The binder covers a broad surface on a Pedobacter response regulator: an exposed strand edge, a largely hydrophobic helical face beside it, and a neighbouring patch formed by another helix and a short strand.

Target sequence: MFKKVLIAEDEDFMNDSLGAALEALGIVLEKCDYVSYCDDAFSRVKKAVRDGNPYELLITDLSFKEDFRKQEIPSGSELIKAVREIQPDIKVLVFSVTDLKTTADSLFSGLGINGYVPKNRGAKVHFRSAIQAIYQGKLFYPPNLKRTKGDGIIYELTSTEVIIINLIAEGRSQKWVADYLKEHTIIPYSLSSVEKALSRLKTVFDVSTLAQLICHFKDRGII

Starting minibinder sequence: MSPEGQRRLFRLGQEGAERMQRRVEARNNREGPRWQATPFFNPAESDDDDLVDFTLRIEFYRPR

Predicted structure:
């Protein structure tokens, strides 16, 4: 689990919520650093890199209060950008009241964040899952972000569906695929279950045949 | 599913998703952005701390 964590958040009640989730993951709260300003967060990262003991995880909000204190880094987005310049490999989890898909997507694609969790009623569960995923080298994208008008079509494939599609695209029979899943102890592995998974995918992609499904993926360059 | 089976599912699913992502990226580099495929880790619909599956999110975005 992460040993050196920096938290950039300007509201005290969020620290209490984060603390409980961090302890549940085995993260020692007394070893976490907490700052209320982006400038302080950046200073901490610089010092840690200089001292040869860099932070492993940055947890940050996007919006920070302005007050009479002069701020060179006014937002979490600018903080992440500045941090990436001096420590490109740091893991970044954004924890924000903003629940817009476009905001999350731009942070993933533009700033290379590793996870995004909106502050909502499910936040503790999602926050816990996000840290676990990021520690395993995965990205965490939260469920149920609000869409804006004009968003593209989104398809979500399970791990099993990804495996099935790749094997079918290699020219393997559905029976061969079922035997493969059985050999790897991936449940469910019956031929009937493989057929059901492919049937669901045909419905999702609005195609009638397996050949049409494979052509659909090949036309888009996915396989 | 056993913990061993879950770890295999996770690893093999990730390898397959990364292959798909590389193919989409190669096409985008050659022909310009048309869509993206990004593997994301979604939580299971469960309250416990067991292994969580992931989902490959495929988004069709037209540049125009």
């Amino acid at each position: 689990m992460f040993k050196k964590v920096l938290i950039a958040e300007d509201e005290d009640f969020m620290n209490d919520s984060l603390g409980a989730a961090l302890e549940a993951l085995g993260i020692v709260l007394e070893k976490c650093d907490y700052v209320s300003y982006c400038d302080d967060a950046f200073s901490r990262v610089k010092k840690a890199v200089r001292d040869g003991n860099p932070y492993e995880l940055l947890i940050t909000d996007l919006s920070f209060k302005e007050d009479f204190r002069k701020q060179e880094i006014p937002s979490g987005s600018e903080l992440i950008k500045a941090v990436r310049e001096i420590q490109p490999d740091i893991k970044v989890l954004v924890f924000s009241v903003t629940d817009l898909k476009t905001t999350a997507d731009s942070l993933f694609s533009g700033l290379g964040i590793n996870g995004y969790v909106p502050k909502n009623r499910g936040a503790k569960v999602h926050f816990r899952s996000a840290i676990q995923a990021i520690y395993q080298g995965k990205l965490f994208y939260p469920p149920n972000l609000k869409r804006t008008k004009g968003d593209g079509i989104i398809y979500e494939l399970t791990s099993t569906e990804v495996i099935i599609i790749n094997l079918i695209a290699e020219g393997r029979s559905q029976k061969w695929v079922a035997d493969y899943l059985k050999e790897h102890t991936i449940i469910p592995y019956s031929l009937s279950s493989v057929e059901k998974a492919l049937s669901r995918l045909k419905t999702v992609f609005d195609v009638s045949t397996l050949a049409q499904l494979i052509c659909h993926f090949k036309d888009r360059g996915i396989i | 599913m056993s913990p061993e089976g879950q770890r295999r599912l996770f690893r093999l699913g990730q390898e397959g998703a990364e292959r798909m992502q590389r193919r989409v990226e190669a096409r985008n580099n050659r022909e310009g952005p048309r869509w993206q495929a990004t593997p994301f880790f979604n939580p299971a619909e469960s309250d416990d701390d067991d292994l969580v599956d992931f989902t490959l999110r495929i988004e069709f975005y037209r540049p125009r």

The 64-residue binder lays its helix across target Ile163, Ile165 and Ile222, pairs its second strand with target Tyr155 and Leu157, and reaches target Ala133 and Tyr141 with its first strand. Every residue numbered above 100 belongs to the target. All structures and binding outcomes here are computed, and none has been measured. Each design is made from and compared with the incumbent, the best sequence so far.

## Design 1: positions 9 and 17

Leu9Phe/Ala17Lys scores below the starting design. In the binder helix, Leu9 sits against target Ser159, Thr160 and Ile186, while Ala17 grazes Val162. The variant cannot be placed reliably, so crowding by either larger side chain is only a guess.

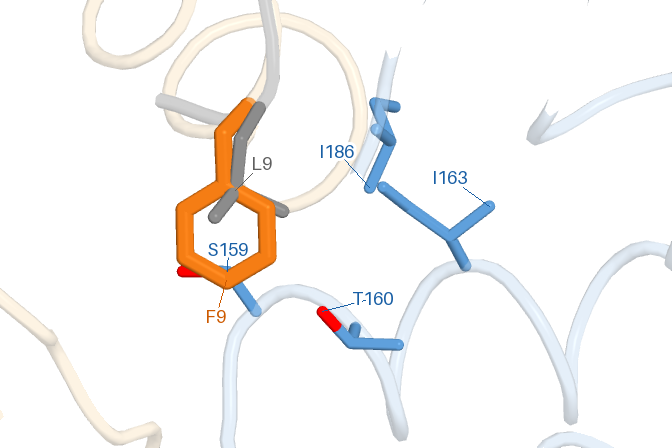
Leu9Phe overlaid on the earlier pose near Ser159, Thr160 and Ile186, with the old side chain gray, the new orange and target residues blue. Here and below, any dashes link polar atoms that lie close in one sampled model; a bond that most other predictions lack is treated as absent in the text.

## Design 2: positions 1, 20 and 59

Met1Gln/Met20Gly/Glu59Leu is predicted to weaken binding. Originally, Met1 touches target Ile186 and Ile187, helical Met20 meets Ile165 and Ile222, and Glu59 forms a salt bridge with Lys101. No dependable arrangement emerges. Glycine could cost both packing and helix stability, but its share is not isolated.

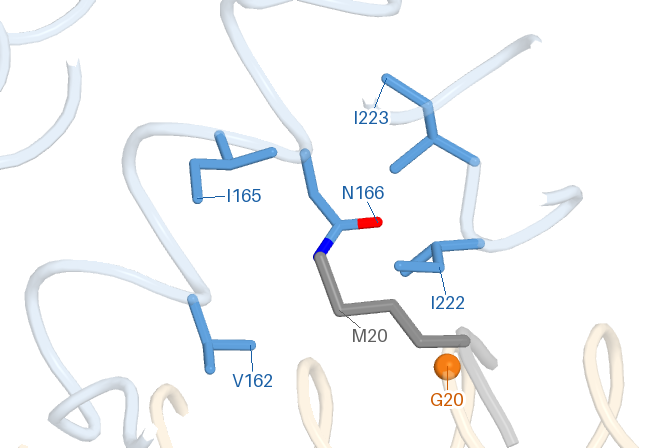
Met20Gly overlaid on the earlier pose, near target Val162, Ile165 and Ile222.

## Design 3: positions 12 and 55

With Leu12Pro/Thr55Ser, predicted affinity falls. Leu12 nestles among target Ile163, Tyr180 and His184, and Thr55 lies along Glu156 and Leu157. The new geometry is uncertain, though a proline within the helix seems the likelier problem.

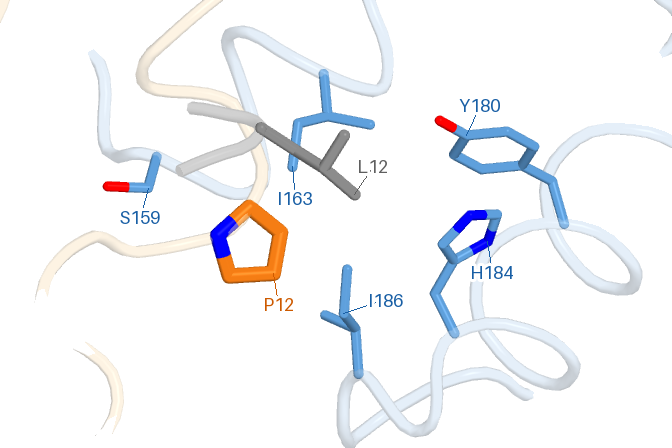
Leu12Pro overlaid on the earlier pose, near target Ile163, Tyr180 and His184.

## Design 4: positions 41 and 43

Phe41Val/Pro43Trp scores level with the incumbent and is not kept. On the first strand, Trp43 rests against target His126, Phe140 and Pro143, where proline made only light contact, while position 41 gives up Ala133. The extra packing brings no evident benefit.

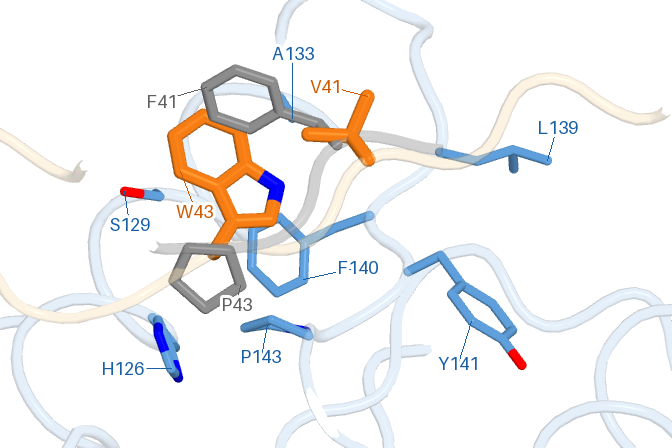
Pro43Trp and Phe41Val with target His126, Ala133, Phe140 and Pro143.

## Design 5: position 41

Phe41Val alone leaves predicted affinity essentially unchanged and is set aside. Valine loses the contact with target Ala133 and finds no steady substitute, suggesting that the ring contributes little.

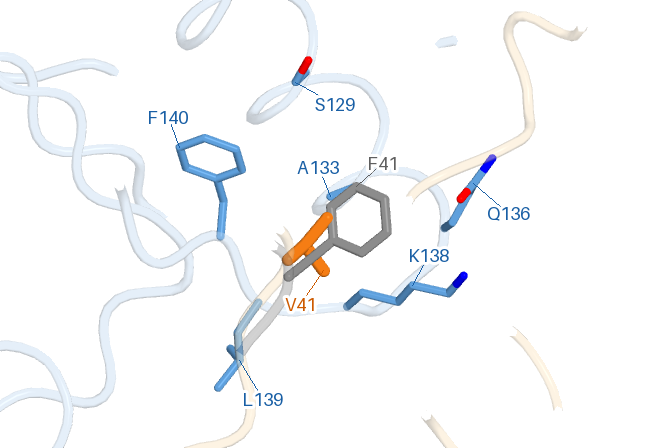
Phe41Val beside target Ala133, Lys138 and Phe140.

## Design 6: position 12

Leu12Gly is predicted to destabilize the complex. It removes the side chain lying against target Ile163, Tyr180 and His184, and the binder's placement becomes unreliable. Leucine probably matters for hydrophobic packing, helix stability or both.

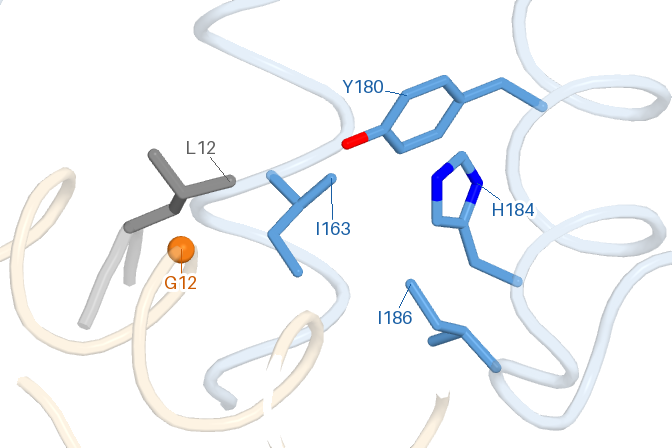
Leu12Gly among target Ile163, Tyr180 and His184.

## Design 7: positions 54 and 59

Phe54Leu/Glu59Asn roughly ties with the incumbent, which stays. Leu54 rests against target Ser159, where phenylalanine made a backbone hydrogen bond. Asn59 loses both the Lys101 salt bridge and the repulsion from Asp105, while binder Arg57 approaches the like-charged Lys101. These effects may cancel.

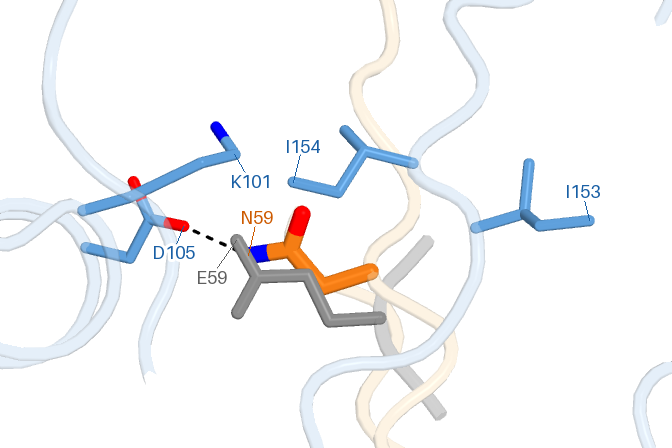
Glu59Asn near target Lys101, Asp105 and Ile154.

## Design 8: position 60

Phe60Pro is predicted to strengthen binding greatly and gives a new incumbent. At the end of the second strand, phenylalanine hydrogen-bonds to the backbone of target Ile153 and contacts Ile153, Tyr155, Arg220 and Ile222. Proline, lacking an amide hydrogen, keeps only the Ile153 packing, so local contacts do not explain the gain. The binder may seat better overall: Met20 reaches target Leu157, Val24 meets Gly221, and Phe41 gains backbone pairing with Tyr141.

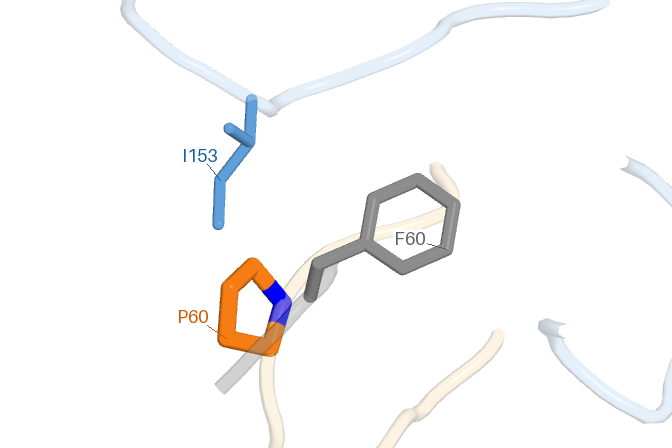
Phe60Pro beside target Ile153, with the old binder overlaid on the new pose.

## Design 9: positions 13, 35 and 43

Gly13Tyr/Trp35Tyr/Pro43Tyr scores far below the new incumbent. Tyr13 adds packing against target Ser159 and Val162, and Tyr35 retains Arg220, but Tyr43 loses proline's seat on His126 and Phe140. Binder Arg23 also loses its hydrogen bond to Asn166. Added bulk at 13 or 43 may disturb the fit.

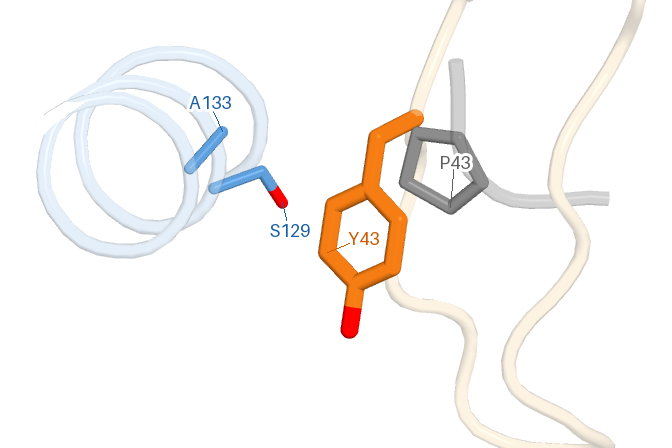
Pro43Tyr near target Ser129 and Ala133, with the old binder overlaid on the new pose.

## Design 10: positions 42 and 55

Predicted affinity falls sharply with Asn42Ile/Thr55Gly. Position 42 stays peripheral, whereas Gly55 gives up packing against target Glu156, and binder Phe40 leaves Phe108 and Leu139. Exchanging a strand-favoring threonine for flexible glycine plausibly loosens the second strand, although Ile42 may contribute.

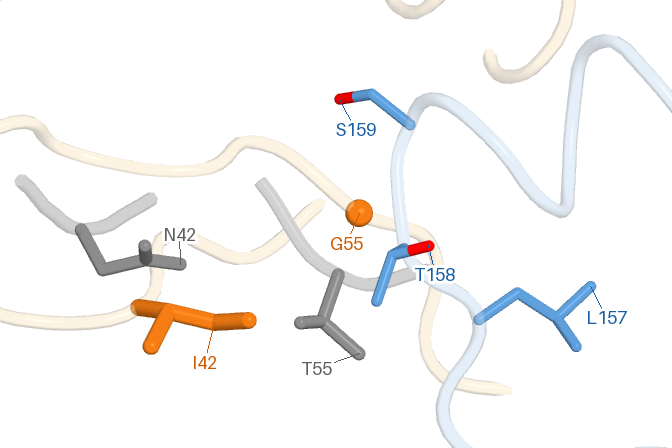
Asn42Ile and Thr55Gly with target Leu157, Thr158 and Ser159, the old binder overlaid on the new pose.

## Design 11: positions 35, 42 and 56

Trp35Gln/Asn42Ile/Leu56Arg underperforms badly in silico. In the incumbent, Trp35 leans on target Arg220, Asn42 skims the surface around Tyr141, and Leu56 pairs with Leu157 while touching Val162. The variant yields no trustworthy model; putting a charge against that hydrophobic surface is one plausible cause.

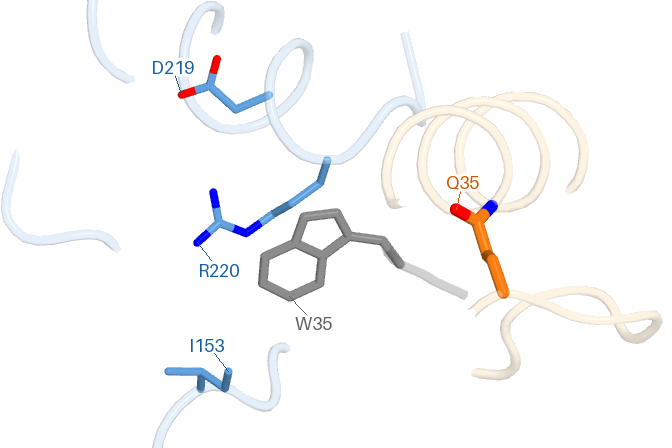
Trp35Gln overlaid on the earlier pose, near target Ile153, Asp219 and Arg220.

## Design 12: position 58

Ile58Ala is predicted to destabilize the complex severely. Ile58 pairs its backbone with target Tyr155 and sets its side chain against Leu157 and Ile222. Alanine could make the same backbone bonds, yet the binder finds no well-defined position, which suggests that strand pairing needs this hydrophobic anchor.

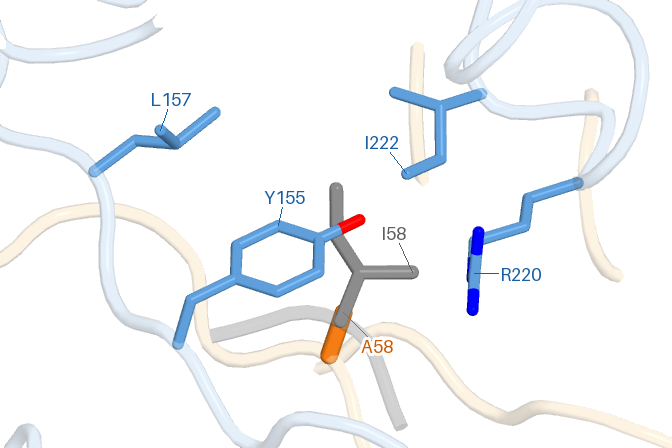
Ile58Ala among target Tyr155, Leu157, Arg220 and Ile222.

## Design 13: positions 9, 13 and 27

Leu9Tyr/Gly13Ala/Arg27His scores far below the incumbent. Tyr9 hydrogen-bonds to target Thr160, and Ala13 meets Ser159 and Ile163. His27, however, rests on Gly221 without arginine's hydrogen bonds to the Lys218 and Asp219 backbone. That loss may dominate, but the replacements are not separated.

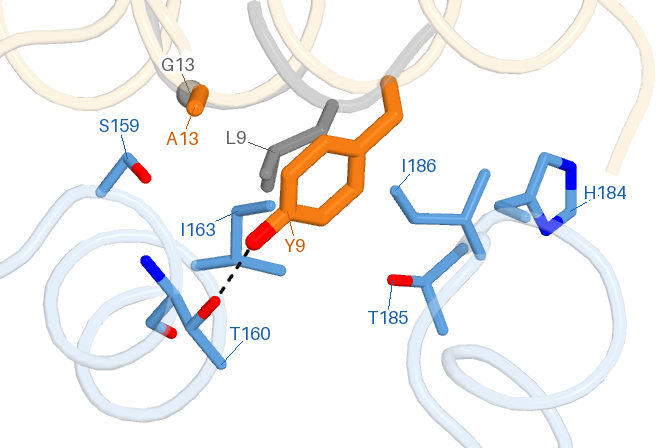
Leu9Tyr and Gly13Ala near target Ser159, Thr160 and Ile163.

## Design 14: position 43

Pro43Ser is predicted to weaken binding. Serine hydrogen-bonds to target His126 and Ser129, replacing proline's packing against these residues and Phe140. Despite further new contacts nearby, the exchange is unfavorable, perhaps because exposed hydrogen bonds must compete with water.

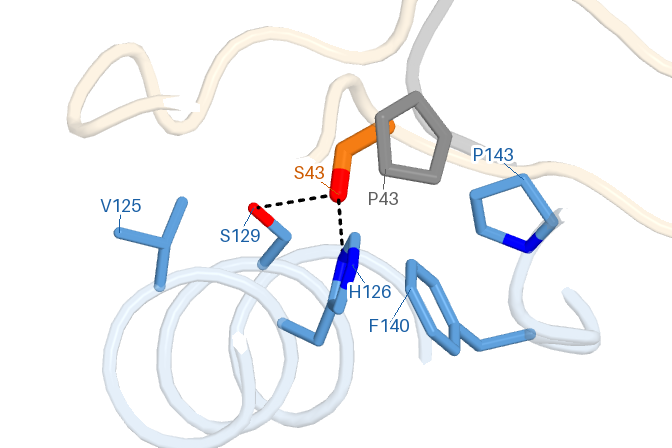
Pro43Ser beside target His126, Ser129 and Phe140.

## Design 15: position 54

Phe54Gln underperforms in silico. Glutamine does not hold the contact with target Ser159, the binder shifts, and its Phe40 leaves Phe108, Leu139 and Tyr141. A hydrophobic residue at 54 may help position both binder strands.

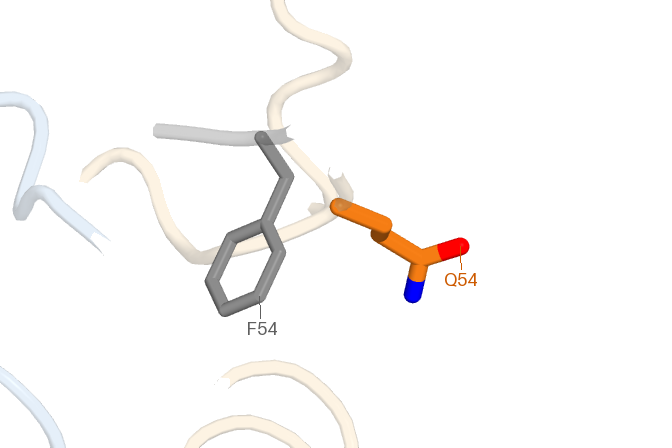
Phe54Gln, with the old binder overlaid on the new pose.

## Design 16: positions 14 and 54

Gln14Leu/Phe54Leu outperforms the incumbent in silico, and both replacements carry forward. Helical position 14 loses a glancing contact with target Lys138. Leu54 keeps the Ser159 packing and adds backbone pairing there, while binder Leu56 settles against Leu157. Better strand pairing may outweigh some lost helix contacts, although Leu54 is never tested alone and design 7, which includes it, is neutral.

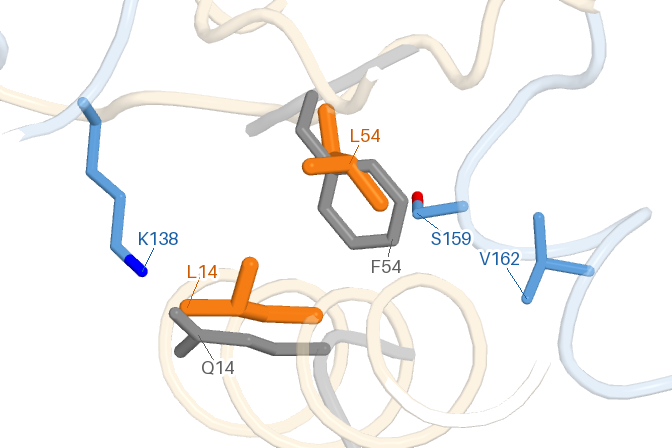
Phe54Leu and Gln14Leu with target Lys138, Ser159 and Val162.

## Design 17: positions 41, 49 and 54

With Phe41Val/Asp49Pro/Leu54Val, predicted affinity rises, and this design becomes the incumbent. Both valines, well suited to strands, preserve the existing packing and backbone pairing. In the loop, Pro49 keeps aspartate's contact with target Val125, adds Arg128 and makes a backbone hydrogen bond to Ser129. That is the clearest structural gain, but the credit belongs to the set.

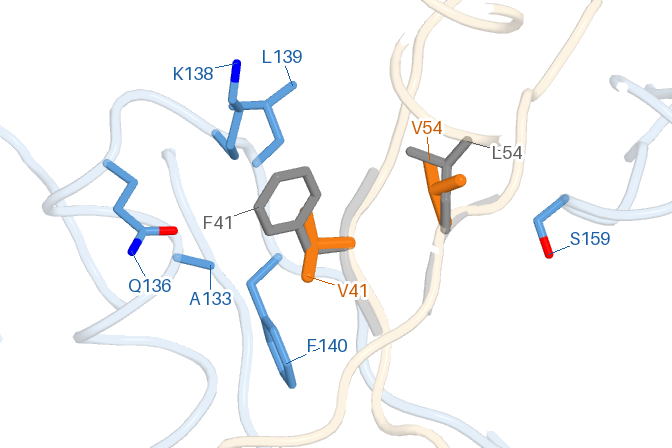
Phe41Val and Leu54Val with target Ala133, Lys138, Leu139 and Ser159.

## Design 18: positions 12, 13 and 57

Leu12Phe/Gly13Arg/Arg57Asn is predicted to weaken binding drastically. Arg57 forms salt bridges with target Asp105 and Glu156 and a hydrogen bond with Tyr141, a network that short, neutral asparagine is unlikely to sustain. The helix replacements also add bulk near target Ile163. With no reliable structure for the variant, the cause remains open.

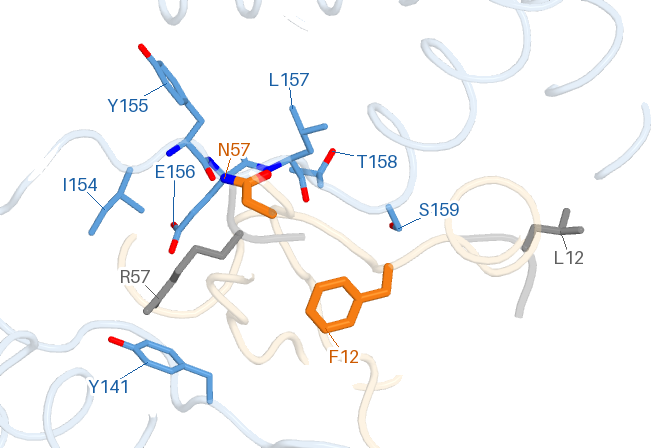
Arg57Asn and Leu12Phe overlaid on the earlier pose, with target Tyr141, Ile154 and Glu156.

## What this target wants

Design 17 is the best overall and scores far above the start, from which it differs by Gln14Leu/Phe41Val/Asp49Pro/Phe54Val/Phe60Pro.

Final sequence: MSPEGQRRLFRLGLEGAERMQRRVEARNNREGPRWQATPFVNPAESDDPDLVDVTLRIEPYRPR

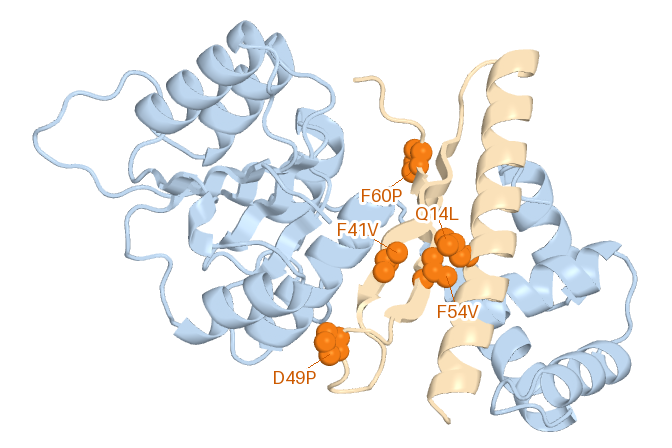
The final complex, with the target pale blue, the binder pale orange and side chains that differ from the start as orange spheres.

The predictions favor a binder that pairs along both target strands: positions 54, 56 and 58 with Ser159, Leu157 and Tyr155, and position 41 with Leu139 and Tyr141. Hydrophobic side chains support this framework. The clearest cases are Ile58 against target Leu157 and Ile222, Leu12 against Ile163 and His184, and a nonpolar residue at 54. Proline is favored over phenylalanine at 60 and over serine at 43, and it also appears at 49 in the best combination.

Around this core, the best model keeps binder Leu9, Met20, Trp35 and Leu56 for packing, Arg27 for hydrogen bonds to the target backbone, and Arg57 for target Asp105 and Glu156, although these are tested only alongside other replacements.

The predictions disfavor stripping the hydrophobic anchors down to glycine or alanine and placing polar residues at 43 or 54. Less certainly, they argue against proline at 12, extra bulk at 9 or 13, glycine at 55 and a charge at 56. More contact at one position does not ensure higher predicted affinity, so each replacement is best judged by how the whole binder sits.